The target is an IrrE N-terminal-like domain-containing protein from a Vulcanimicrobiota bacterium, and the sequence here may be just one domain of it. The binding site spans helical surfaces, part of a strand and a short loop, mixing charged and nonpolar side chains.

Target sequence: MNLRRAFEMAREFSVRIEHADLGTWGAHELRSEYDPSGPVIRVNQRVIESLRANEAAQFISMAVGHELYHHLEHRGDVDRVADRKARERAADAFALELLNQCHFERNEVEPRSWLTEKGF

The binder is a nanobody, numbered sequentially along its chain, and it starts as: QVQLVESGGGLVQAGGSLRLSCAASGFTSNIYSMRWYRQAPGKEREWVAAIRLIPGKAYYADSVKGRFTISRDNAKNTVYLQMNSLKPEDTAVYYCNVLRIDEDYDAYEYWGQGTQVTVSA

A model of the two together, with the target as the first chain:
Amino acid sequence: MNLRRAFEMAREFSVRIEHADLGTWGAHELRSEYDPSGPVIRVNQRVIESLRANEAAQFISMAVGHELYHHLEHRGDVDRVADRKARERAADAFALELLNQCHFERNEVEPRSWLTEKGF
Amino acid sequence: QVQLVESGGGLVQAGGSLRLSCAASGFTSNIYSMRWYRQAPGKEREWVAAIRLIPGKAYYADSVKGRFTISRDNAKNTVYLQMNSLKPEDTAVYYCNVLRIDEDYDAYEYWGQGTQVTVSA
Repeated sequence: MNLRRAFEMAREFSVRIEHADLGTWGAHELRSEYDPSGPVIRVNQRVIESLRANEAAQFISMAVGHELYHHLEHRGDVDRVADRKARERAADAFALELLNQCHFERNEVEPRSWLTEKGF
Repeated sequence: QVQLVESGGGLVQAGGSLRLSCAASGFTSNIYSMRWYRQAPGKEREWVAAIRLIPGKAYYADSVKGRFTISRDNAKNTVYLQMNSLKPEDTAVYYCNVLRIDEDYDAYEYWGQGTQVTVSA
């Protein structure tokens, strides 16, 4: 599991990461949000505070990876499909793909994936 | 060399109050937040309250909202848990916990030894 890849990509795209209280509503916590005007990704600090360290690290990495997908949509690097549920599933799949990227030295074989083929 | 030292636990009757303290020392880099957890006999350790050191915002488990207040001493890495309107179900060992997130986004947690709080009916 590569918890760092999402943060490295955010830096590469100059997307800021902030931890902010995004509030609650009903029985659910808002995980994160993407603001294209920054651009900035905000991770819900309220959720982090109730998590143990390993859970917090995984939560933050997944949230950043998810919102990076929406940054790519905003840039036009990926097509923005009309169906909102499909977009959210794609964002989650993207975040999982980043977590599964191996950290390779130059002479090691890197698994091929959609992310690798697009230069991510 | 990292140390978390809790104090202020004790025996108190229901409806009473206690103030717990946690002093953190030996940290050479940013503390993200300081927290209180508690563990009653035969139960899993549960989160009680947290304070984010910047900007100092506090958060509470539903079971303690309105009764407990977490605060910090701005001059020190010390946090307090003011516990009012105590109930027998608040009986537990209370643990101080520090979350640190470094520049490489690795997360670390550190625990104190715990302080016993006993609330009699």

All structures here are modelled, and every effect on binding comes from a calculation on the interface, with no experiment behind it.

At the outset, the nanobody's CDR1 and CDR2 loops gather around the target's His19, Asp21, Gln45 and Glu49. Its framework lies against the stretch from Glu49 to Arg52, and CDR3 reaches Arg4, Phe7 and Ala53. Each mutant is compared with the current lead, initially this design.

What happens with phenylalanine in place of Ala107, in the binder's CDR3? The predicted effect is positive, and this mutant becomes the current lead. Alanine touches only the target's Ala53, whereas the ring lies against Ala56, Ala57 and Ile60. Alanines leave room on a helix surface, so a large nonpolar group probably fills space that a methyl cannot. The binder's Tyr105 also gains contact with the target's Ile17.

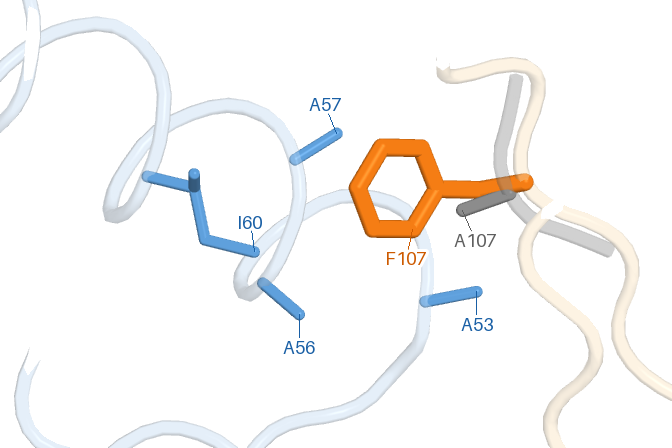
Phenylalanine in place of Ala107 near the target's Ala53, Ala56, Ala57 and Ile60, with the old binder laid onto the new pose and, as in all close-ups, the old side chain gray, the new one orange and target residues blue. These views use one predicted model apiece and draw its polar contacts as dashes; the text follows the consensus of the predictions, so the two can differ.

How does tryptophan fare in place of the binder's Arg52, in CDR2? It underperforms badly in silico and is dropped. Arginine hydrogen-bonds to the target's Gln45, while tryptophan only rests against Gln45 and Glu49. The binder's Tyr32 also loses its hold on the target's His19 and Ile48. The rigid indole may disturb its neighbours, at a cost that a new salt bridge from binder Asp104 to target Arg11 does not cover.

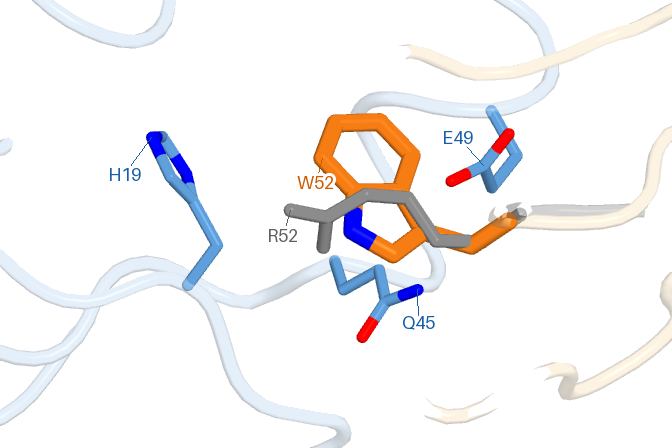
Tryptophan in place of binder Arg52, with the target's His19, Gln45 and Glu49.

What about serine in place of Ile54 in CDR2, together with asparagine in place of Asp102 in CDR3? The pair is expected to help, and both edits enter the current lead. Neither position touches the target consistently, before or after. Elsewhere, the binder's Tyr105 now packs against the target's His19 and hydrogen-bonds to it. An indirect change in loop shape is plausible, but neither edit can be credited separately.

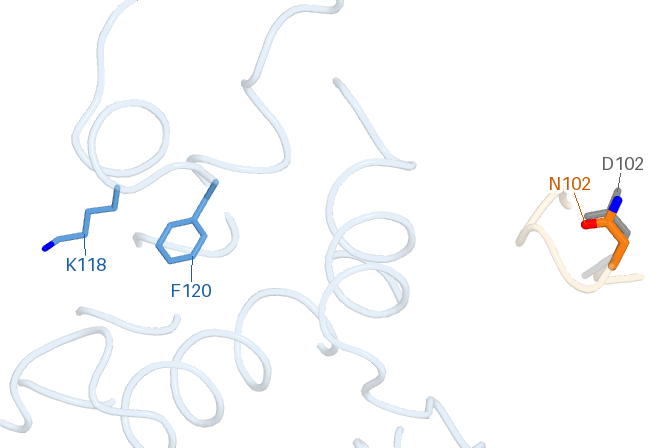
Asparagine in place of Asp102, with the target's Lys118 and Phe120.

Can leucine serve in place of Tyr59, in the binder's CDR2? The predicted effect is strongly negative, so tyrosine stays. Its hydroxyl hydrogen-bonds to the target's Asp21, and the residue lies against Asp21, Gln45, Arg46 and Glu49. Leucine cannot make that bond and reaches only Asp21 and Gln45. Despite new hydrogen bonds elsewhere, this polar patch seems to favor a broad ring with a polar tip.

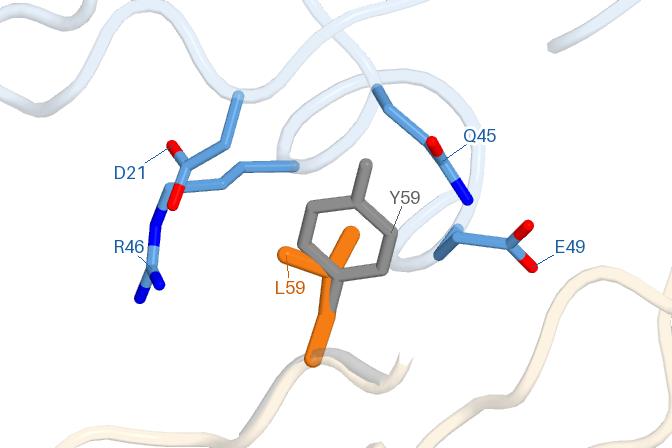
Leucine in place of Tyr59 beside the target's Asp21, Gln45, Arg46 and Glu49, with the old binder laid onto the new pose.

And alanine in place of Ser33, in the binder's CDR1? This edit is expected to hurt a great deal and is not kept. Serine hydrogen-bonds to the target's Glu49, which alanine only grazes. The binder's Arg35 also loses its salt bridge to Glu49, though it gains a bond to that residue's backbone. The small hydroxyl probably holds the carboxylate in position for the arginine, so removing it costs more than its own bond.

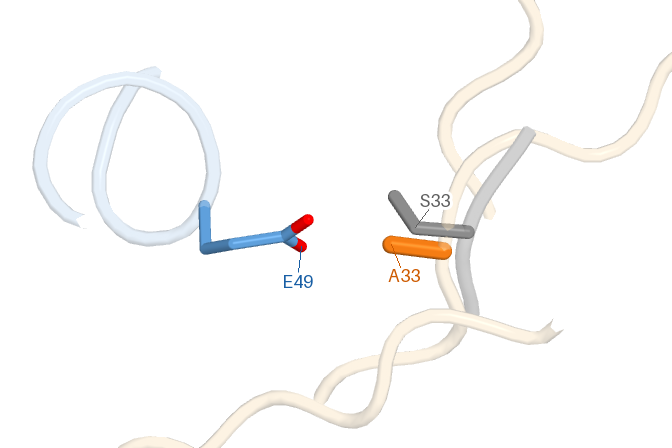
Alanine in place of Ser33, next to the target's Glu49.

What follows from asparagine in place of Lys57, in the binder's CDR2? The predicted effect is neutral, and the current lead stands. Lysine forms a salt bridge with the target's Asp21, whereas the shorter, uncharged asparagine hardly reaches Asp21 or Gln45. The binder's Tyr32 and Tyr59 also lose contact with Gln45. The bridge apparently adds little, perhaps because it sits near the target's Arg46, which would repel lysine.

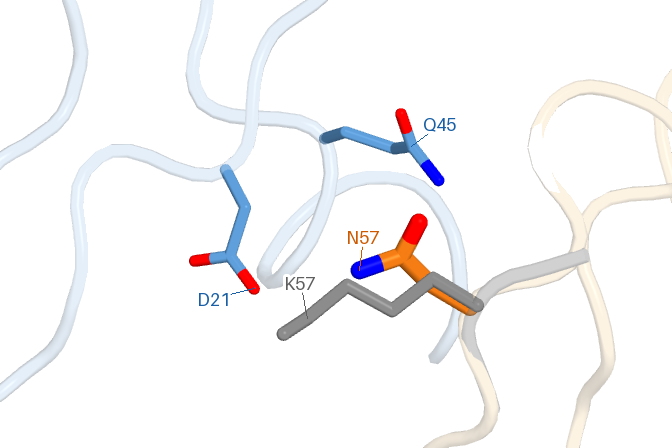
Asparagine in place of Lys57, with the target's Asp21 and Gln45.

How does leucine do in place of the binder's Arg52? It performs about as well as the current lead in silico, and arginine is retained. Leucine gives up the hydrogen bond to the target's Gln45 and packs against Gln45 and Glu49, with the rest of the interface undisturbed. Neither that bond nor the charge appears essential, which points to size or shape as tryptophan's problem.

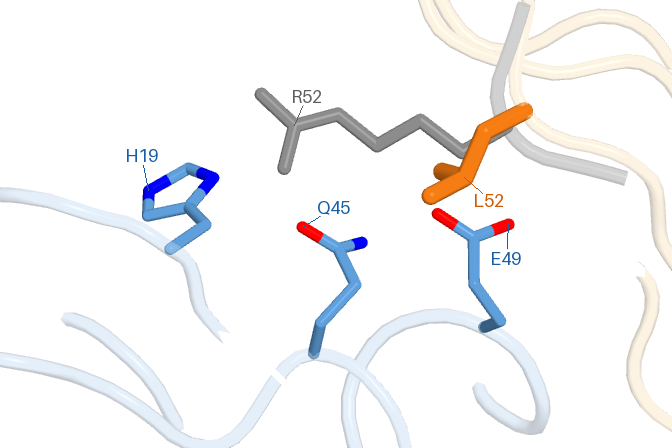
Leucine in place of binder Arg52, with the target's His19, Gln45 and Glu49.

What does aspartate do in place of the binder's Phe107? The mutant underperforms by a wide margin in silico and is discarded. Phenylalanine covers the target's Ala56, Ala57 and Ile60, but with aspartate the complex cannot be modelled reliably, so there are no new contacts to read. A carboxylate would likely have to shed water here without finding a partner, which fits the earlier gain from a nonpolar ring.

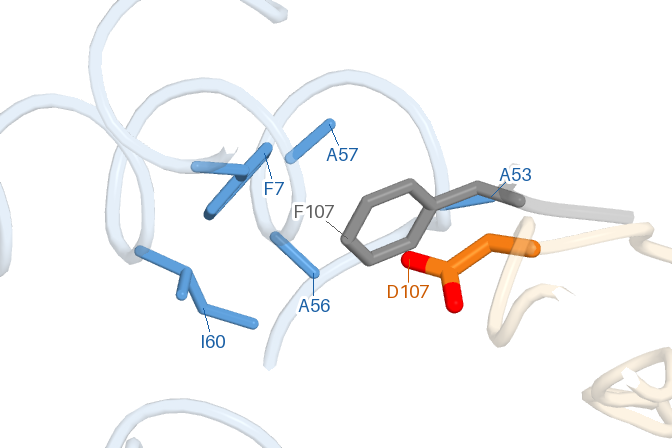
Aspartate in place of Phe107, laid onto the earlier design's pose, with the target's Phe7, Ala53, Ala56, Ala57 and Ile60.

What if the binder has tryptophan in place of Arg52 and, in CDR3, valine in place of Glu103? The predicted effect is negative, and neither edit is kept. Tryptophan touches the target's Gln45 without arginine's hydrogen bond, and binder Tyr32 again loses the target's His19. Glu103 bonds through its backbone to the target's Arg11, which valine only brushes. The loss resembles the earlier one with tryptophan, but valine's share cannot be isolated.

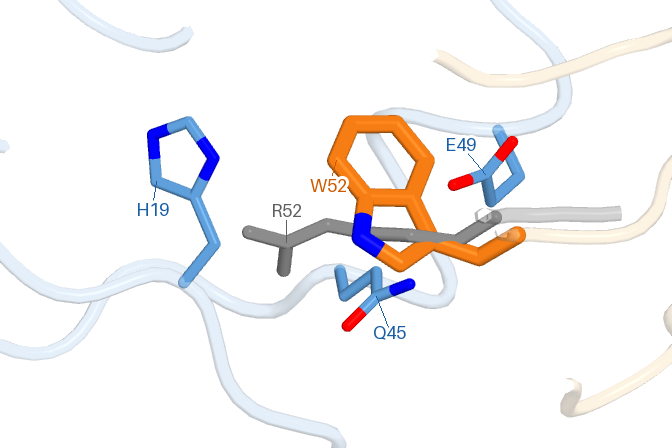
Tryptophan in place of binder Arg52 in the mutant that also carries Val103, with the target's His19, Gln45 and Glu49.

And tryptophan in place of the binder's Arg52, paired with aspartate in place of Glu109 in CDR3? This combination is expected to hurt, so the current lead is unchanged. The indole now lies against the target's His19, Ala20 and Gln45, and binder Tyr105 stops packing against His19. Aspartate keeps glutamate's hydrogen bond to the backbone of target Ala53 but loses the salt bridge to the target's Arg52, presumably for lack of reach. Either edit could contribute, though every mutant with tryptophan here has underperformed.

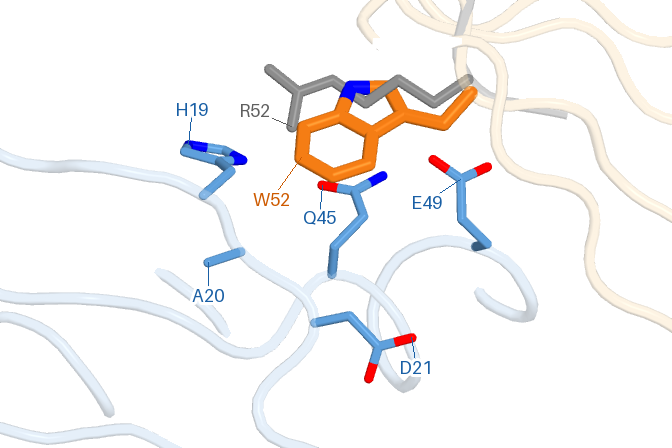
Tryptophan in place of binder Arg52 in the mutant that also carries Asp109, with the target's His19, Ala20, Asp21, Gln45 and Glu49.

What comes of glycine in place of the binder's Tyr59, along with leucine in place of its Tyr105? The predicted effect is sharply negative, and both tyrosines stay. No trustworthy arrangement of the complex emerges. Gone are the ring that bonds to the target's Asp21 and the ring that bonds to His19 while covering Phe7 and Ile17. Two likely anchors vanish at once, so the blame cannot be divided.

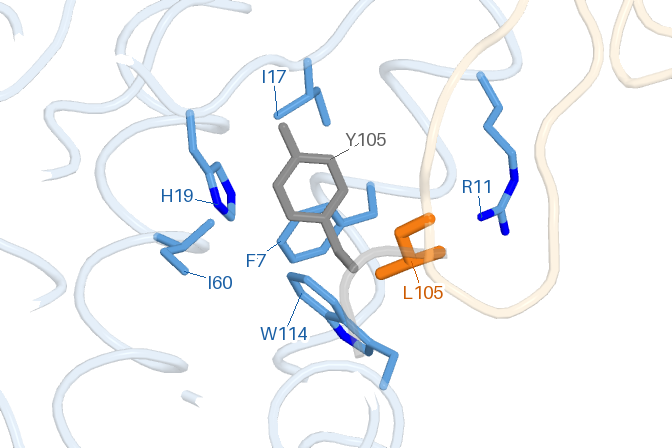
Leucine in place of Tyr105, with the target's Phe7, Arg11, Ile17, His19, Ile60 and Trp114.

How about tryptophan in place of Tyr105, in the binder's CDR3? It heavily underperforms the current lead in silico and is set aside. Of tyrosine's partners on the target, only Phe7 remains, while Ile17 and His19 are lost, hydrogen bond included. Tryptophan is aromatic and can donate a hydrogen bond too, but its wider ring and differently placed donor apparently do not fit.

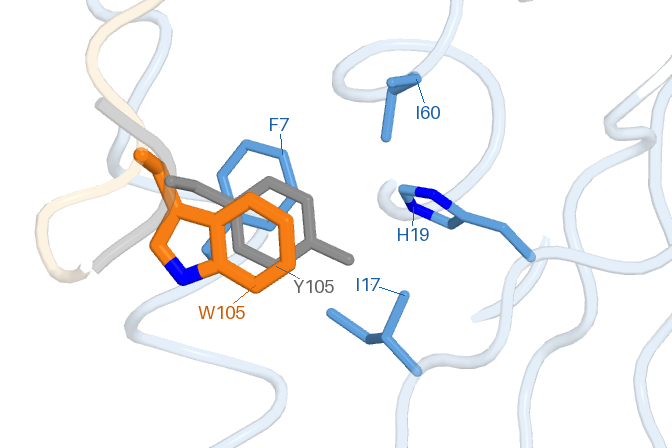
Tryptophan in place of Tyr105, with the target's Phe7, Ile17, His19 and Ile60.

What results from asparagine in place of Lys57 plus threonine in place of Ala58, both in the binder's CDR2? The pair is expected to make little difference and is not carried forward. As before, the salt bridge to the target's Asp21 goes, and binder Tyr32 and Tyr59 slip off Gln45. Position 58 has no lasting target contact with either side chain. Since asparagine alone is also neutral, threonine seems to add nothing.

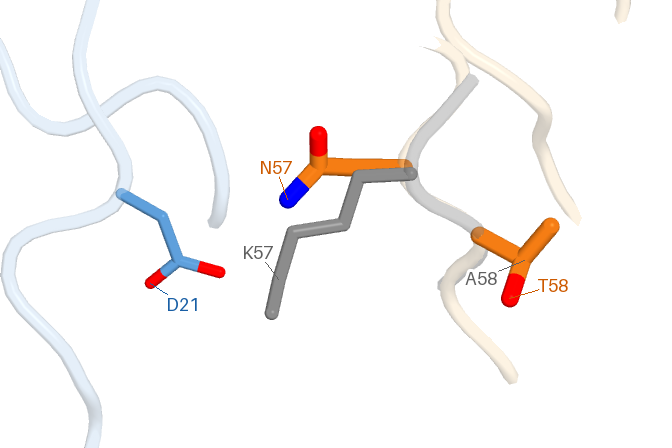
Asparagine in place of Lys57 and threonine in place of Ala58, with the target's Asp21.

What happens with lysine in place of Tyr32, in the binder's CDR1? This mutant outperforms in silico and becomes the current lead. Tyrosine hydrogen-bonds to the target's His19 and Gln45 and touches Ile48, yet lysine makes no lasting contact. The binder's Arg52 trades its hydrogen bond to Gln45 for a salt bridge with the target's Glu49, while binder Lys57 loses its bridge to Asp21. Better pairing with Glu49 may be the reason, but the contacts do not fully explain the gain.

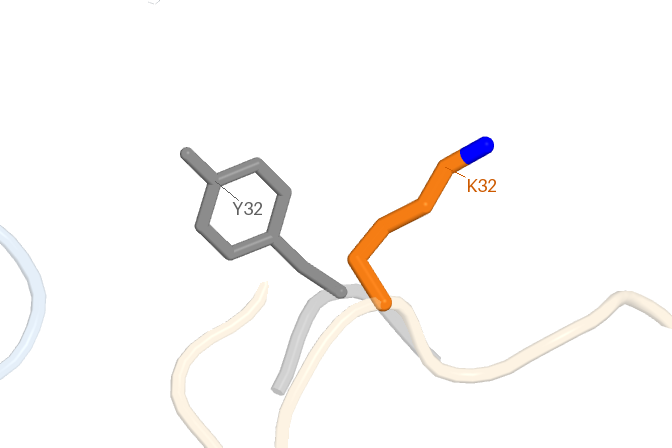
Lysine in place of Tyr32, with the old binder laid onto the new pose and no target residue close enough to be drawn.

And how does phenylalanine fare in place of the binder's Tyr105? The predicted effect is large and negative, so tyrosine remains. Phenylalanine still lies against the target's Phe7 and Ile17, but it loses the hydrogen bond to His19, the packing with His19 and Ile60, and a backbone bond to Arg4. Only a hydroxyl has been removed, which suggests that the bond to His19 seats the whole ring. Tryptophan, which also misses that bond, fits this reading.

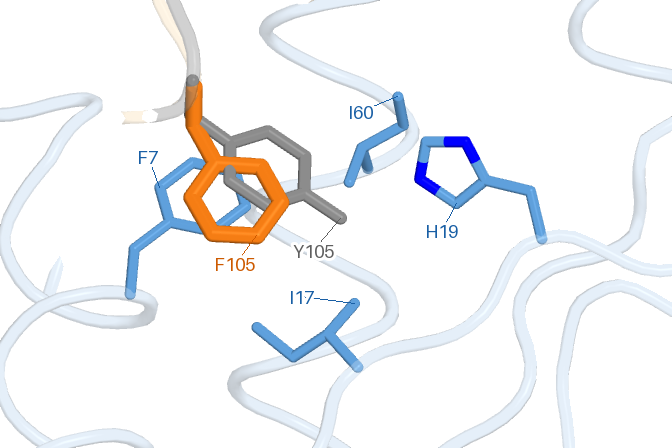
Phenylalanine in place of Tyr105, with the target's Phe7, Ile17, His19 and Ile60.

The best design overall carries Lys32, Ser54, Asn102 and Phe107. It far outperforms the starting nanobody in silico, and its interface is modelled with confidence.

Final sequence: QVQLVESGGGLVQAGGSLRLSCAASGFTSNIKSMRWYRQAPGKEREWVAAIRLSPGKAYYADSVKGRFTISRDNAKNTVYLQMNSLKPEDTAVYYCNVLRINEDYDFYEYWGQGTQVTVSA

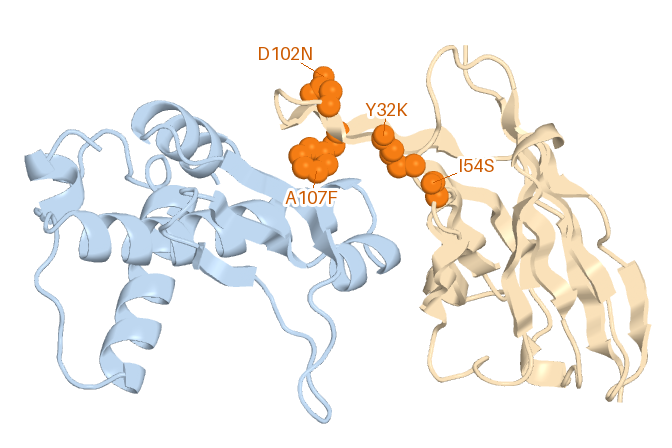
The whole final complex, with the target pale blue, the binder pale orange and the side chains that differ from the start as orange spheres.

So what does this target want from a binder? The predictions favor a large nonpolar ring at binder position 107, over the target's Ala56, Ala57 and Ile60. They favor tyrosine at 105, covering Phe7 and Ile17 and bonding to His19, and tyrosine at 59, bonding to Asp21 and lying against Arg46 and Glu49. The target's Glu49 appears best served by a small hydroxyl at binder position 33, backed by Arg35.

There is more freedom at binder position 57, which tolerates asparagine, and at 32, where lysine is preferred to tyrosine. Position 52 accepts arginine or leucine, though leucine was tried only before arginine paired with Glu49. The predictions argue against tryptophan at 52 or 105, a negative charge at 107, and edits that remove the hydroxyl at 33, 59 or 105.